# Changing a minibinder against a DUF1905 domain-containing protein

The target was a DUF1905 domain-containing protein from Actinomycetes.

Target sequence: MLTQPDIPVEFDATLRIAPETGSWTVFDVPDSREIFGTGNPVKVTGAIDGHPMAITLMPTRNGAHVGPVKAELRKTIGKAAGDAVRIRLDGRAS

Starting minibinder sequence: DSSFFNFEFTEEVEDAFDEFLDIVYELGATSEQFDDLFPEFVRAIKKGGIKASKAALESVKRKLQ

The predicted pose of the binder on its target:
């Protein structure tokens, strides 16, 4: 039995440098606490610009999450901080 | 700035941060615990570089076990 919504969540995001890490490139996940039912770290699967990914979403002080995008994946999709990406989150990995 | 090839945030540092995220998720950290542990981990890497990552990751594991 699925514990997540039947329909994947898709949204546009703009990649940004996360100031608290100094250099890590992230995307914001709107309404993530409502989507996942928690403010804690959440491991998810999905895609960025159609390229599969599995990542751990990081909590933020505002109760939302951010998703890190490693340099290898950024090179694959040809994107950097300031660029728009299409995010699909299929659900929690576990 | 960007002209320094992101020298301080190398592929090795990204891997260490990814391992940090895996650990805090797997060990069930709350958002409150994350708020304490993440800045500490970031400071350790900024101070000691990648050489400090192993000790910093072990410290995180101990605090969550």

All structures and binding effects described here were computed, not measured.

## Step 1: D to E at position 15, F to I at 17, V to D at 24

These changes in the binder's first helix were predicted to strongly destabilize the complex, so the start remained the working design. D15 had formed a salt bridge with target K70, while F17 and V24 had rested against target W24 and P41. The variant could not be placed reliably, but a charge beside the nonpolar proline may have been costly.

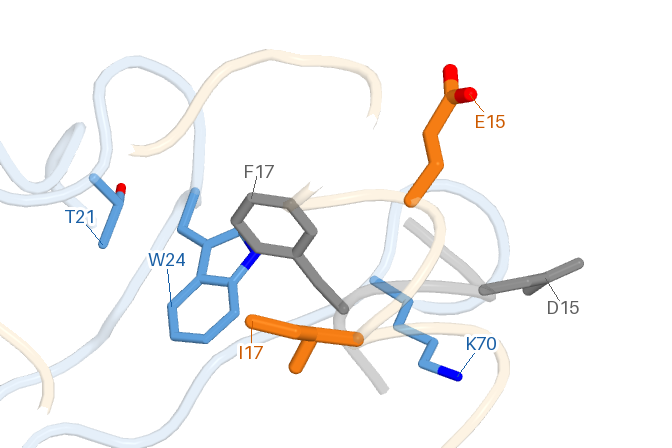
F to I at position 17 and D to E at 15 near target T21, W24 and K70, with old side chains gray, new ones orange and target residues blue. In every panel, a dashed line is a polar contact in that particular model; the text counts only contacts that most of the models share.

## Step 2: D to F at position 35

This second-helix change was predicted to stabilize the complex and was kept. D35 had made no lasting contact, whereas F35 lay against target P59, T60 and R61. The ring probably covered proline and other nonpolar surface that the short acid had left unused.

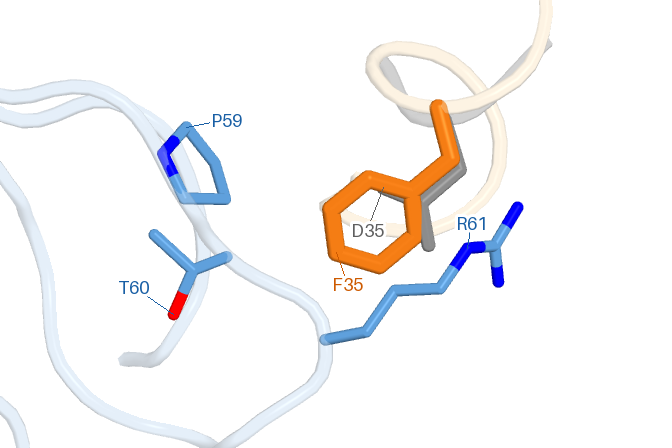
D to F at position 35 with target P59, T60 and R61.

## Step 3: V to M at position 42

Predicted stability was essentially unchanged by this second-helix substitution, which was dropped. The binder's V42 had lacked a steady partner, and the longer methionine only grazed target G22. Binder F34 gained contact with target P41, to no evident benefit.

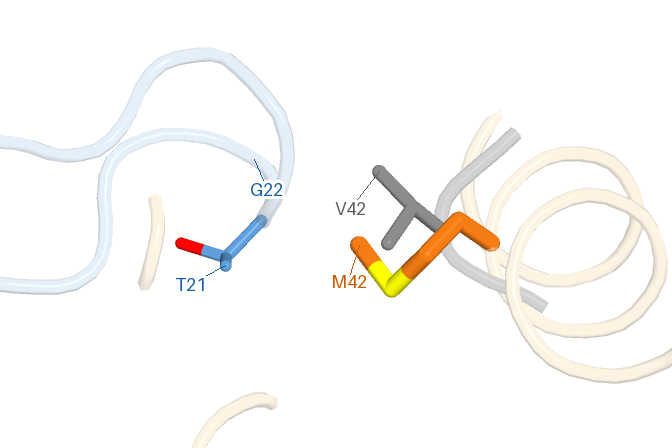
V to M at position 42 near target T21 and G22.

## Step 4: F to R at position 9, E to D at 14, A to I at 29

The trio was predicted to destabilize the complex and was discarded. In the binder's N-terminal loop, R9 kept contact with target W24 and hydrogen-bonded to the G22 backbone, but lost S23. The shorter D14 retained its hydrogen bond to the target's A71 backbone while packing less against that residue. Those losses may have outweighed the closer fit of I29, between the helices, against target P41.

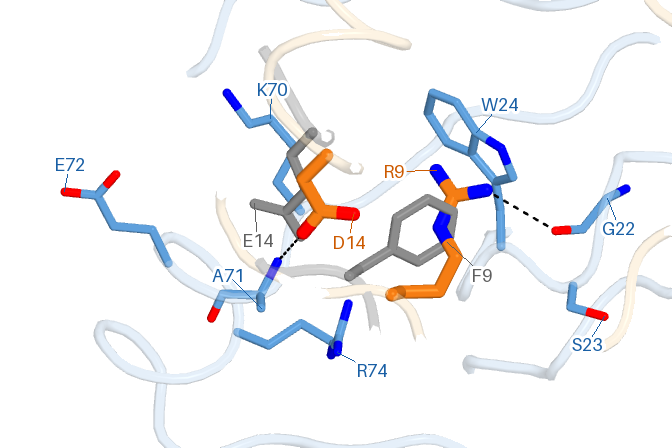
E to D at position 14 and F to R at 9 with target G22, S23, W24, K70, A71 and R74.

## Step 5: E to T at position 14, L to I at 21, F to Y at 35

A large predicted destabilization ruled out this combination. The original residues had engaged three target patches: E14 at K70 and A71, L21 at W24, T56 and M58, and F35 at P59 through R61. With no dependable model of the new complex, the loss could not be traced to any one change.

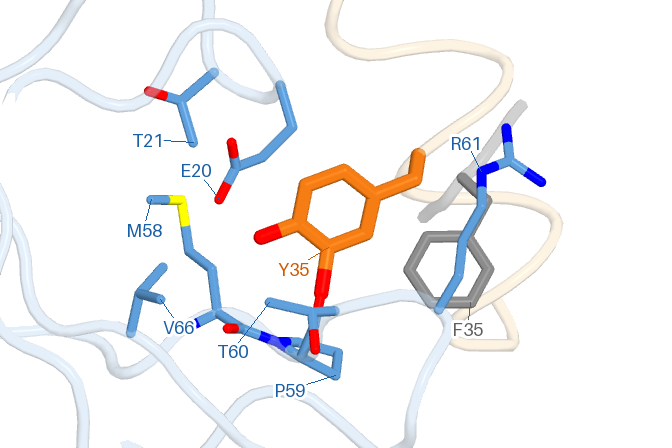
F to Y at position 35 near target M58, P59, T60 and R61.

## Step 6: F to I at position 7, F to M at 9

Together these loop changes were predicted to stabilize the complex, and both entered the working design. F7 had had no regular partner, while I7 brushed target G22 and S23. M9 preserved the old contacts with target S23 and W24. Slimmer hydrophobic side chains may have let the loop settle better, though the contacts changed little.

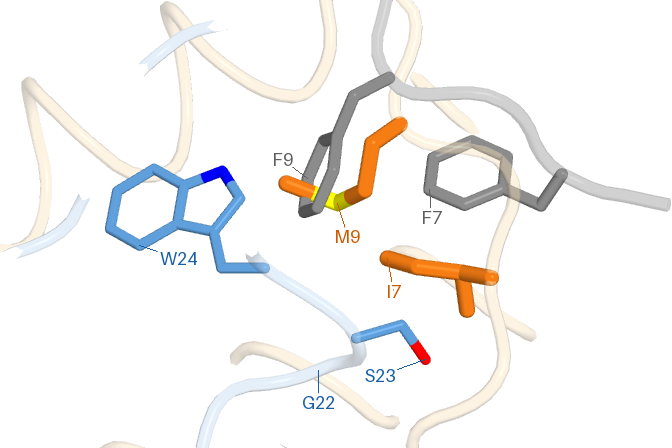
F to M at position 9 and F to I at 7 with target G22, S23 and W24.

## Step 7: L to V at position 21, V to I at 24, S to D at 31

This set was predicted to destabilize the complex severely and was rejected. V21 touched target P41 in place of W24, T56 and M58, and I24 lost P41. D31, in the second helix, lacked the backbone hydrogen bond that S31 had made to target N40. The binder shifted, finding new contacts but breaking those of E14 and D15 with target K70. Shortening the central leucine was one plausible cause.

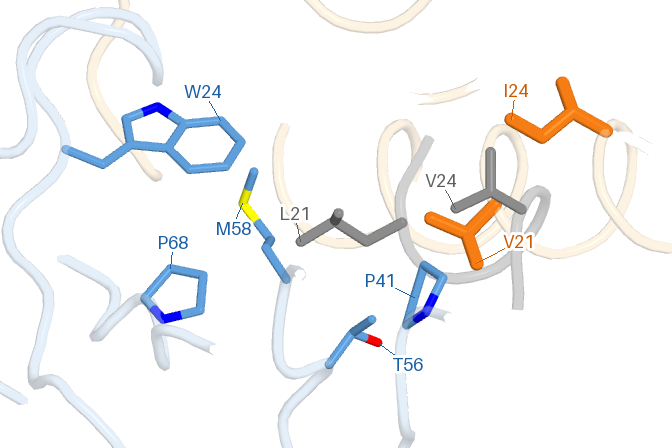
L to V at position 21 and V to I at 24 near target W24, P41, T56 and M58.

## Step 8: V to I at position 24, A to L at 29, F to S at 34

The complex was predicted to be much less stable with these changes, and none was retained. Binder V24 and, lightly, A29 had touched target P41, while F34 had covered target M58 and P59. No trustworthy binding arrangement emerged. A small polar serine would probably have left that hydrophobic patch uncovered.

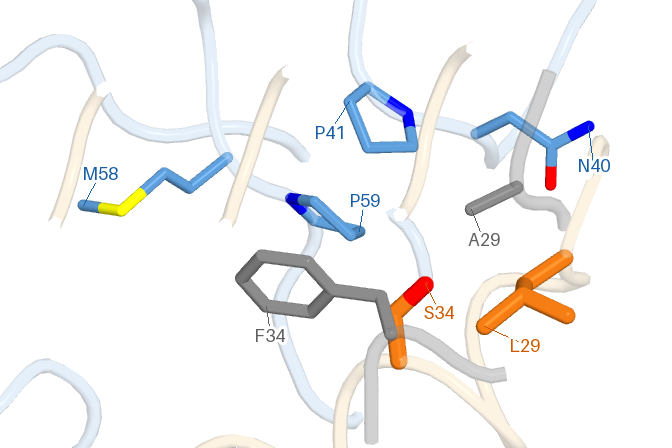
F to S at position 34 and A to L at 29 near target N40, P41, M58 and P59.

## Step 9: Y to E at position 25, F to I at 35

This pair was predicted to destabilize the complex and was set aside. At the end of the first helix, E25 touched target P41, V42 and K43, as the tyrosine had. I35 held target R61 but lost P59 and T60. Both the reduced coverage and a charge beside nonpolar residues could have contributed.

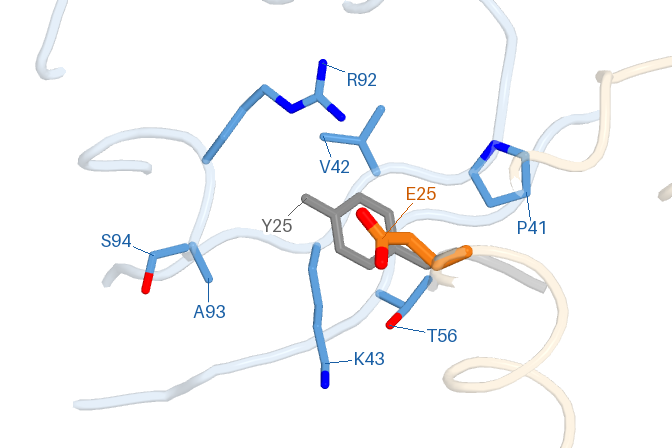
Y to E at position 25 with target P41, V42 and K43.

## Step 10: F to Y at position 5

Adding a hydroxyl to this loop residue left the predicted stability about level, so F5 stayed. Y5 reached target T21 as well as G22, but the extra contact brought no clear gain.

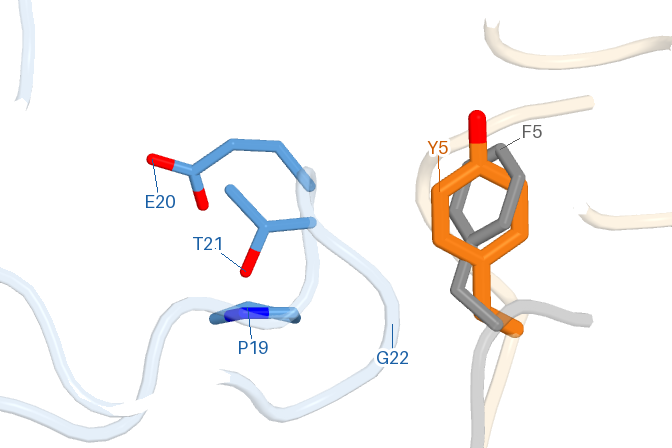
F to Y at position 5 near target P19, E20, T21 and G22.

## Step 11: S to F at position 2, F to I at 17, Y to V at 25

The three changes were predicted to stabilize the complex and were carried forward. F2 extended the loop's contact from target P19 to E20. I17 still met target W24, and V25 kept target P41 and V42 while releasing K43. The new ring may have helped, though it was not tested alone. I17, also present in step 1, was evidently tolerable in this setting.

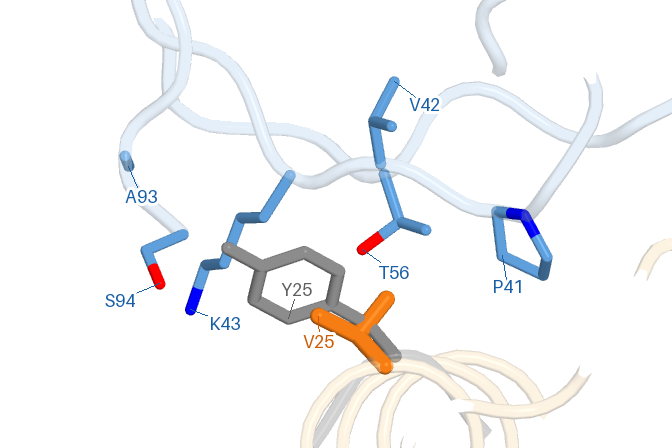
Y to V at position 25 near target P41, V42 and K43.

## Step 12: E to R at position 14

Reversing this first-helix charge was predicted to destabilize the complex, so E14 remained. The glutamate had formed a salt bridge with target R74 and hydrogen bonds to W24 and the A71 backbone. Arginine lost these and probably clashed electrostatically with nearby K70 and R74. The binder's loop also lost contacts with target P19 and G22.

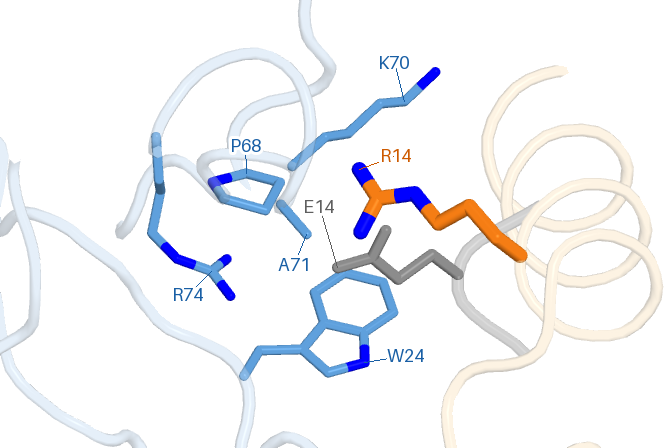
E to R at position 14 with target W24, K70, A71 and R74.

## Step 13: F to Y at position 34

This change made no appreciable difference to predicted stability and was not adopted here. Both rings sat against target P41, M58 and P59, suggesting that the patch accepted either aromatic residue.

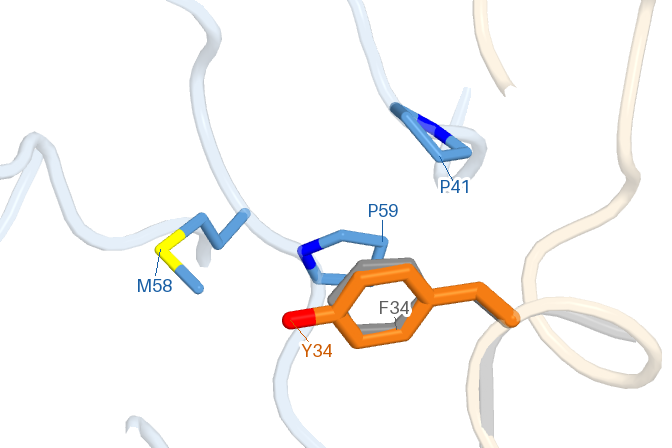
F to Y at position 34 with target P41, M58 and P59.

## Step 14: D to S at position 18

The prediction for this first-helix change was neutral, and D18 stayed. Serine replaced a salt bridge to target K70 with a hydrogen bond, apparently an adequate substitute.

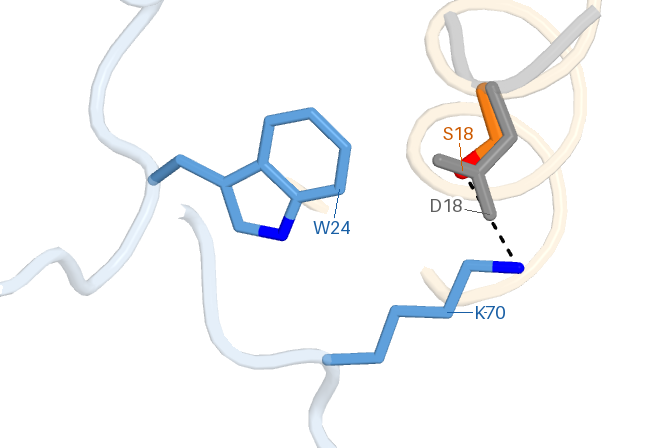
D to S at position 18 near target W24 and K70.

## Step 15: F to L at position 5

Leucine here was predicted to stabilize the complex and joined the working design. By now F5 only skimmed target P19, E20 and G22, whereas L5 settled against E20. The smaller side chain seemed to fit this edge better than either aromatic ring.

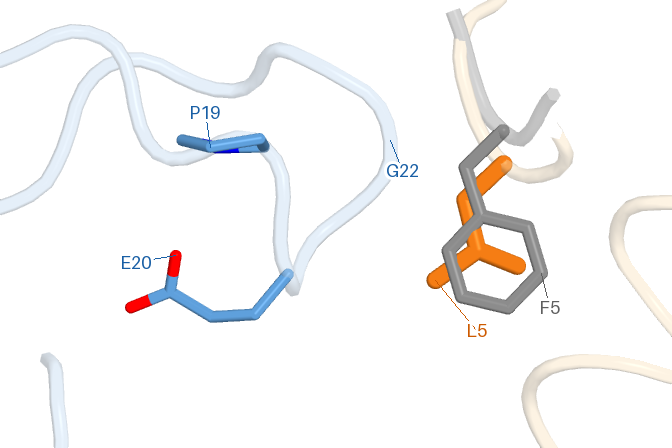
F to L at position 5 with target P19, E20 and G22.

## Step 16: M to V at position 9

Shortening this loop residue was predicted to destabilize the complex, so methionine was retained. M9 had spanned target G22, S23 and W24, but valine reached only W24. Binder F2, L5 and I7 lost contacts too, suggesting that M9 helped hold the whole loop in place.

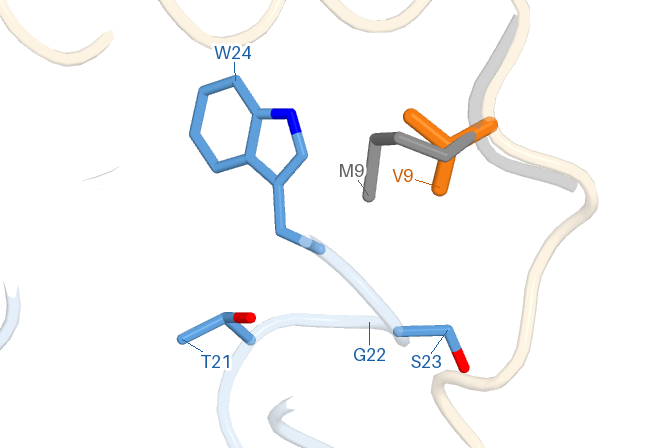
M to V at position 9 near target G22, S23 and W24.

## Step 17: N to K at position 6, F to Y at 34, R to L at 43

A predicted stabilization brought all three changes into the working design. In the loop, K6 lightly touched target G22 and S23, where N6 had grazed only S23. Y34 kept the same partners and had been neutral alone in step 13. Position 43, in the second helix, made no sustained contact before or after. The contacts did not explain the gain.

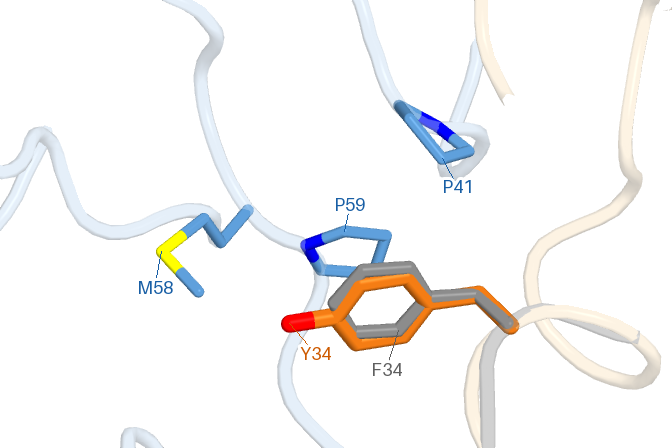
F to Y at position 34 with target P41, M58 and P59.

## Step 18: L to F at position 21, S to T at 31

These two changes were predicted to destabilize the complex and were not kept. T31 added hydrogen bonds to target G39 and N40 but left P59, and F21 lost target W24. Binder I7 also lost its backbone hydrogen bond to target G22, and M9 lost G22 and S23. The bulkier ring may have disturbed the fit more than the new bonds could repay.

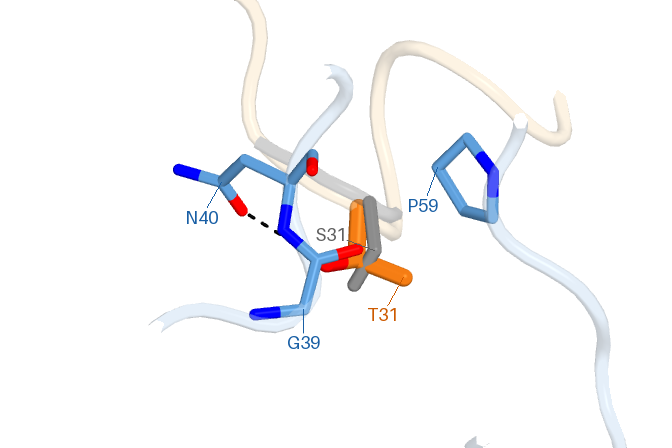
S to T at position 31 with target G39, N40 and P59.

## What this target wants from a binder

The best design came from step 17 and combined the changes of steps 2, 6, 11, 15 and 17. It was predicted to form a far more stable complex than the start, with a confidently modelled interface.

Final sequence: DFSFLKIEMTEEVEDAIDEFLDIVVELGATSEQYFDLFPEFVLAIKKGGIKASKAALESVKRKLQ

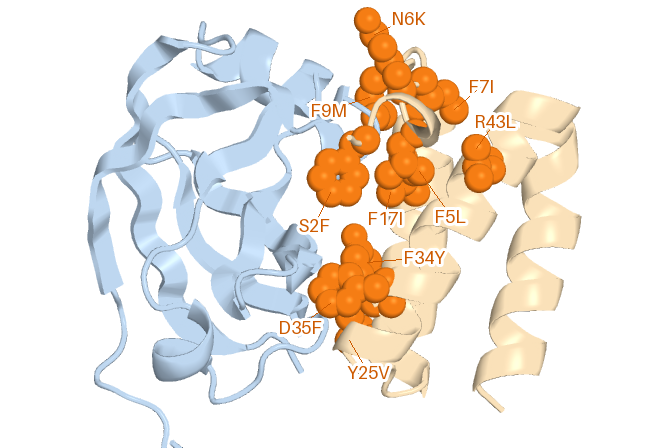
The final complex, with the target pale blue, the binder pale orange and side chains that differ from the start as orange spheres.

The predictions favored a largely hydrophobic interface. Binder F2, L5, I7 and M9 followed target P19 through W24, with leucine preferred to a ring at position 5 and methionine to valine at 9. In the first helix, I17 and L21 met target W24, L21 also reached T56 and M58, and valines at 24 and 25 covered P41. In the second, aromatic residues at 34, 35 and 38 covered the target's M58 to R61 stretch, with F or Y equally acceptable at 34.

Around this core, the predictions favored acids facing the target's basic residues, above all binder E14 beside R74 and K70. Binder D15, D18, D22 and E32 added salt bridges, although serine sufficed at 18.

The clearest things to avoid were a positive charge at position 14 and a short, branched residue at 9. Every variant that replaced L21, V24 or S31, or removed the ring at 34 or 35, was also predicted to destabilize the complex, but those changes came in groups, so their individual costs remained uncertain.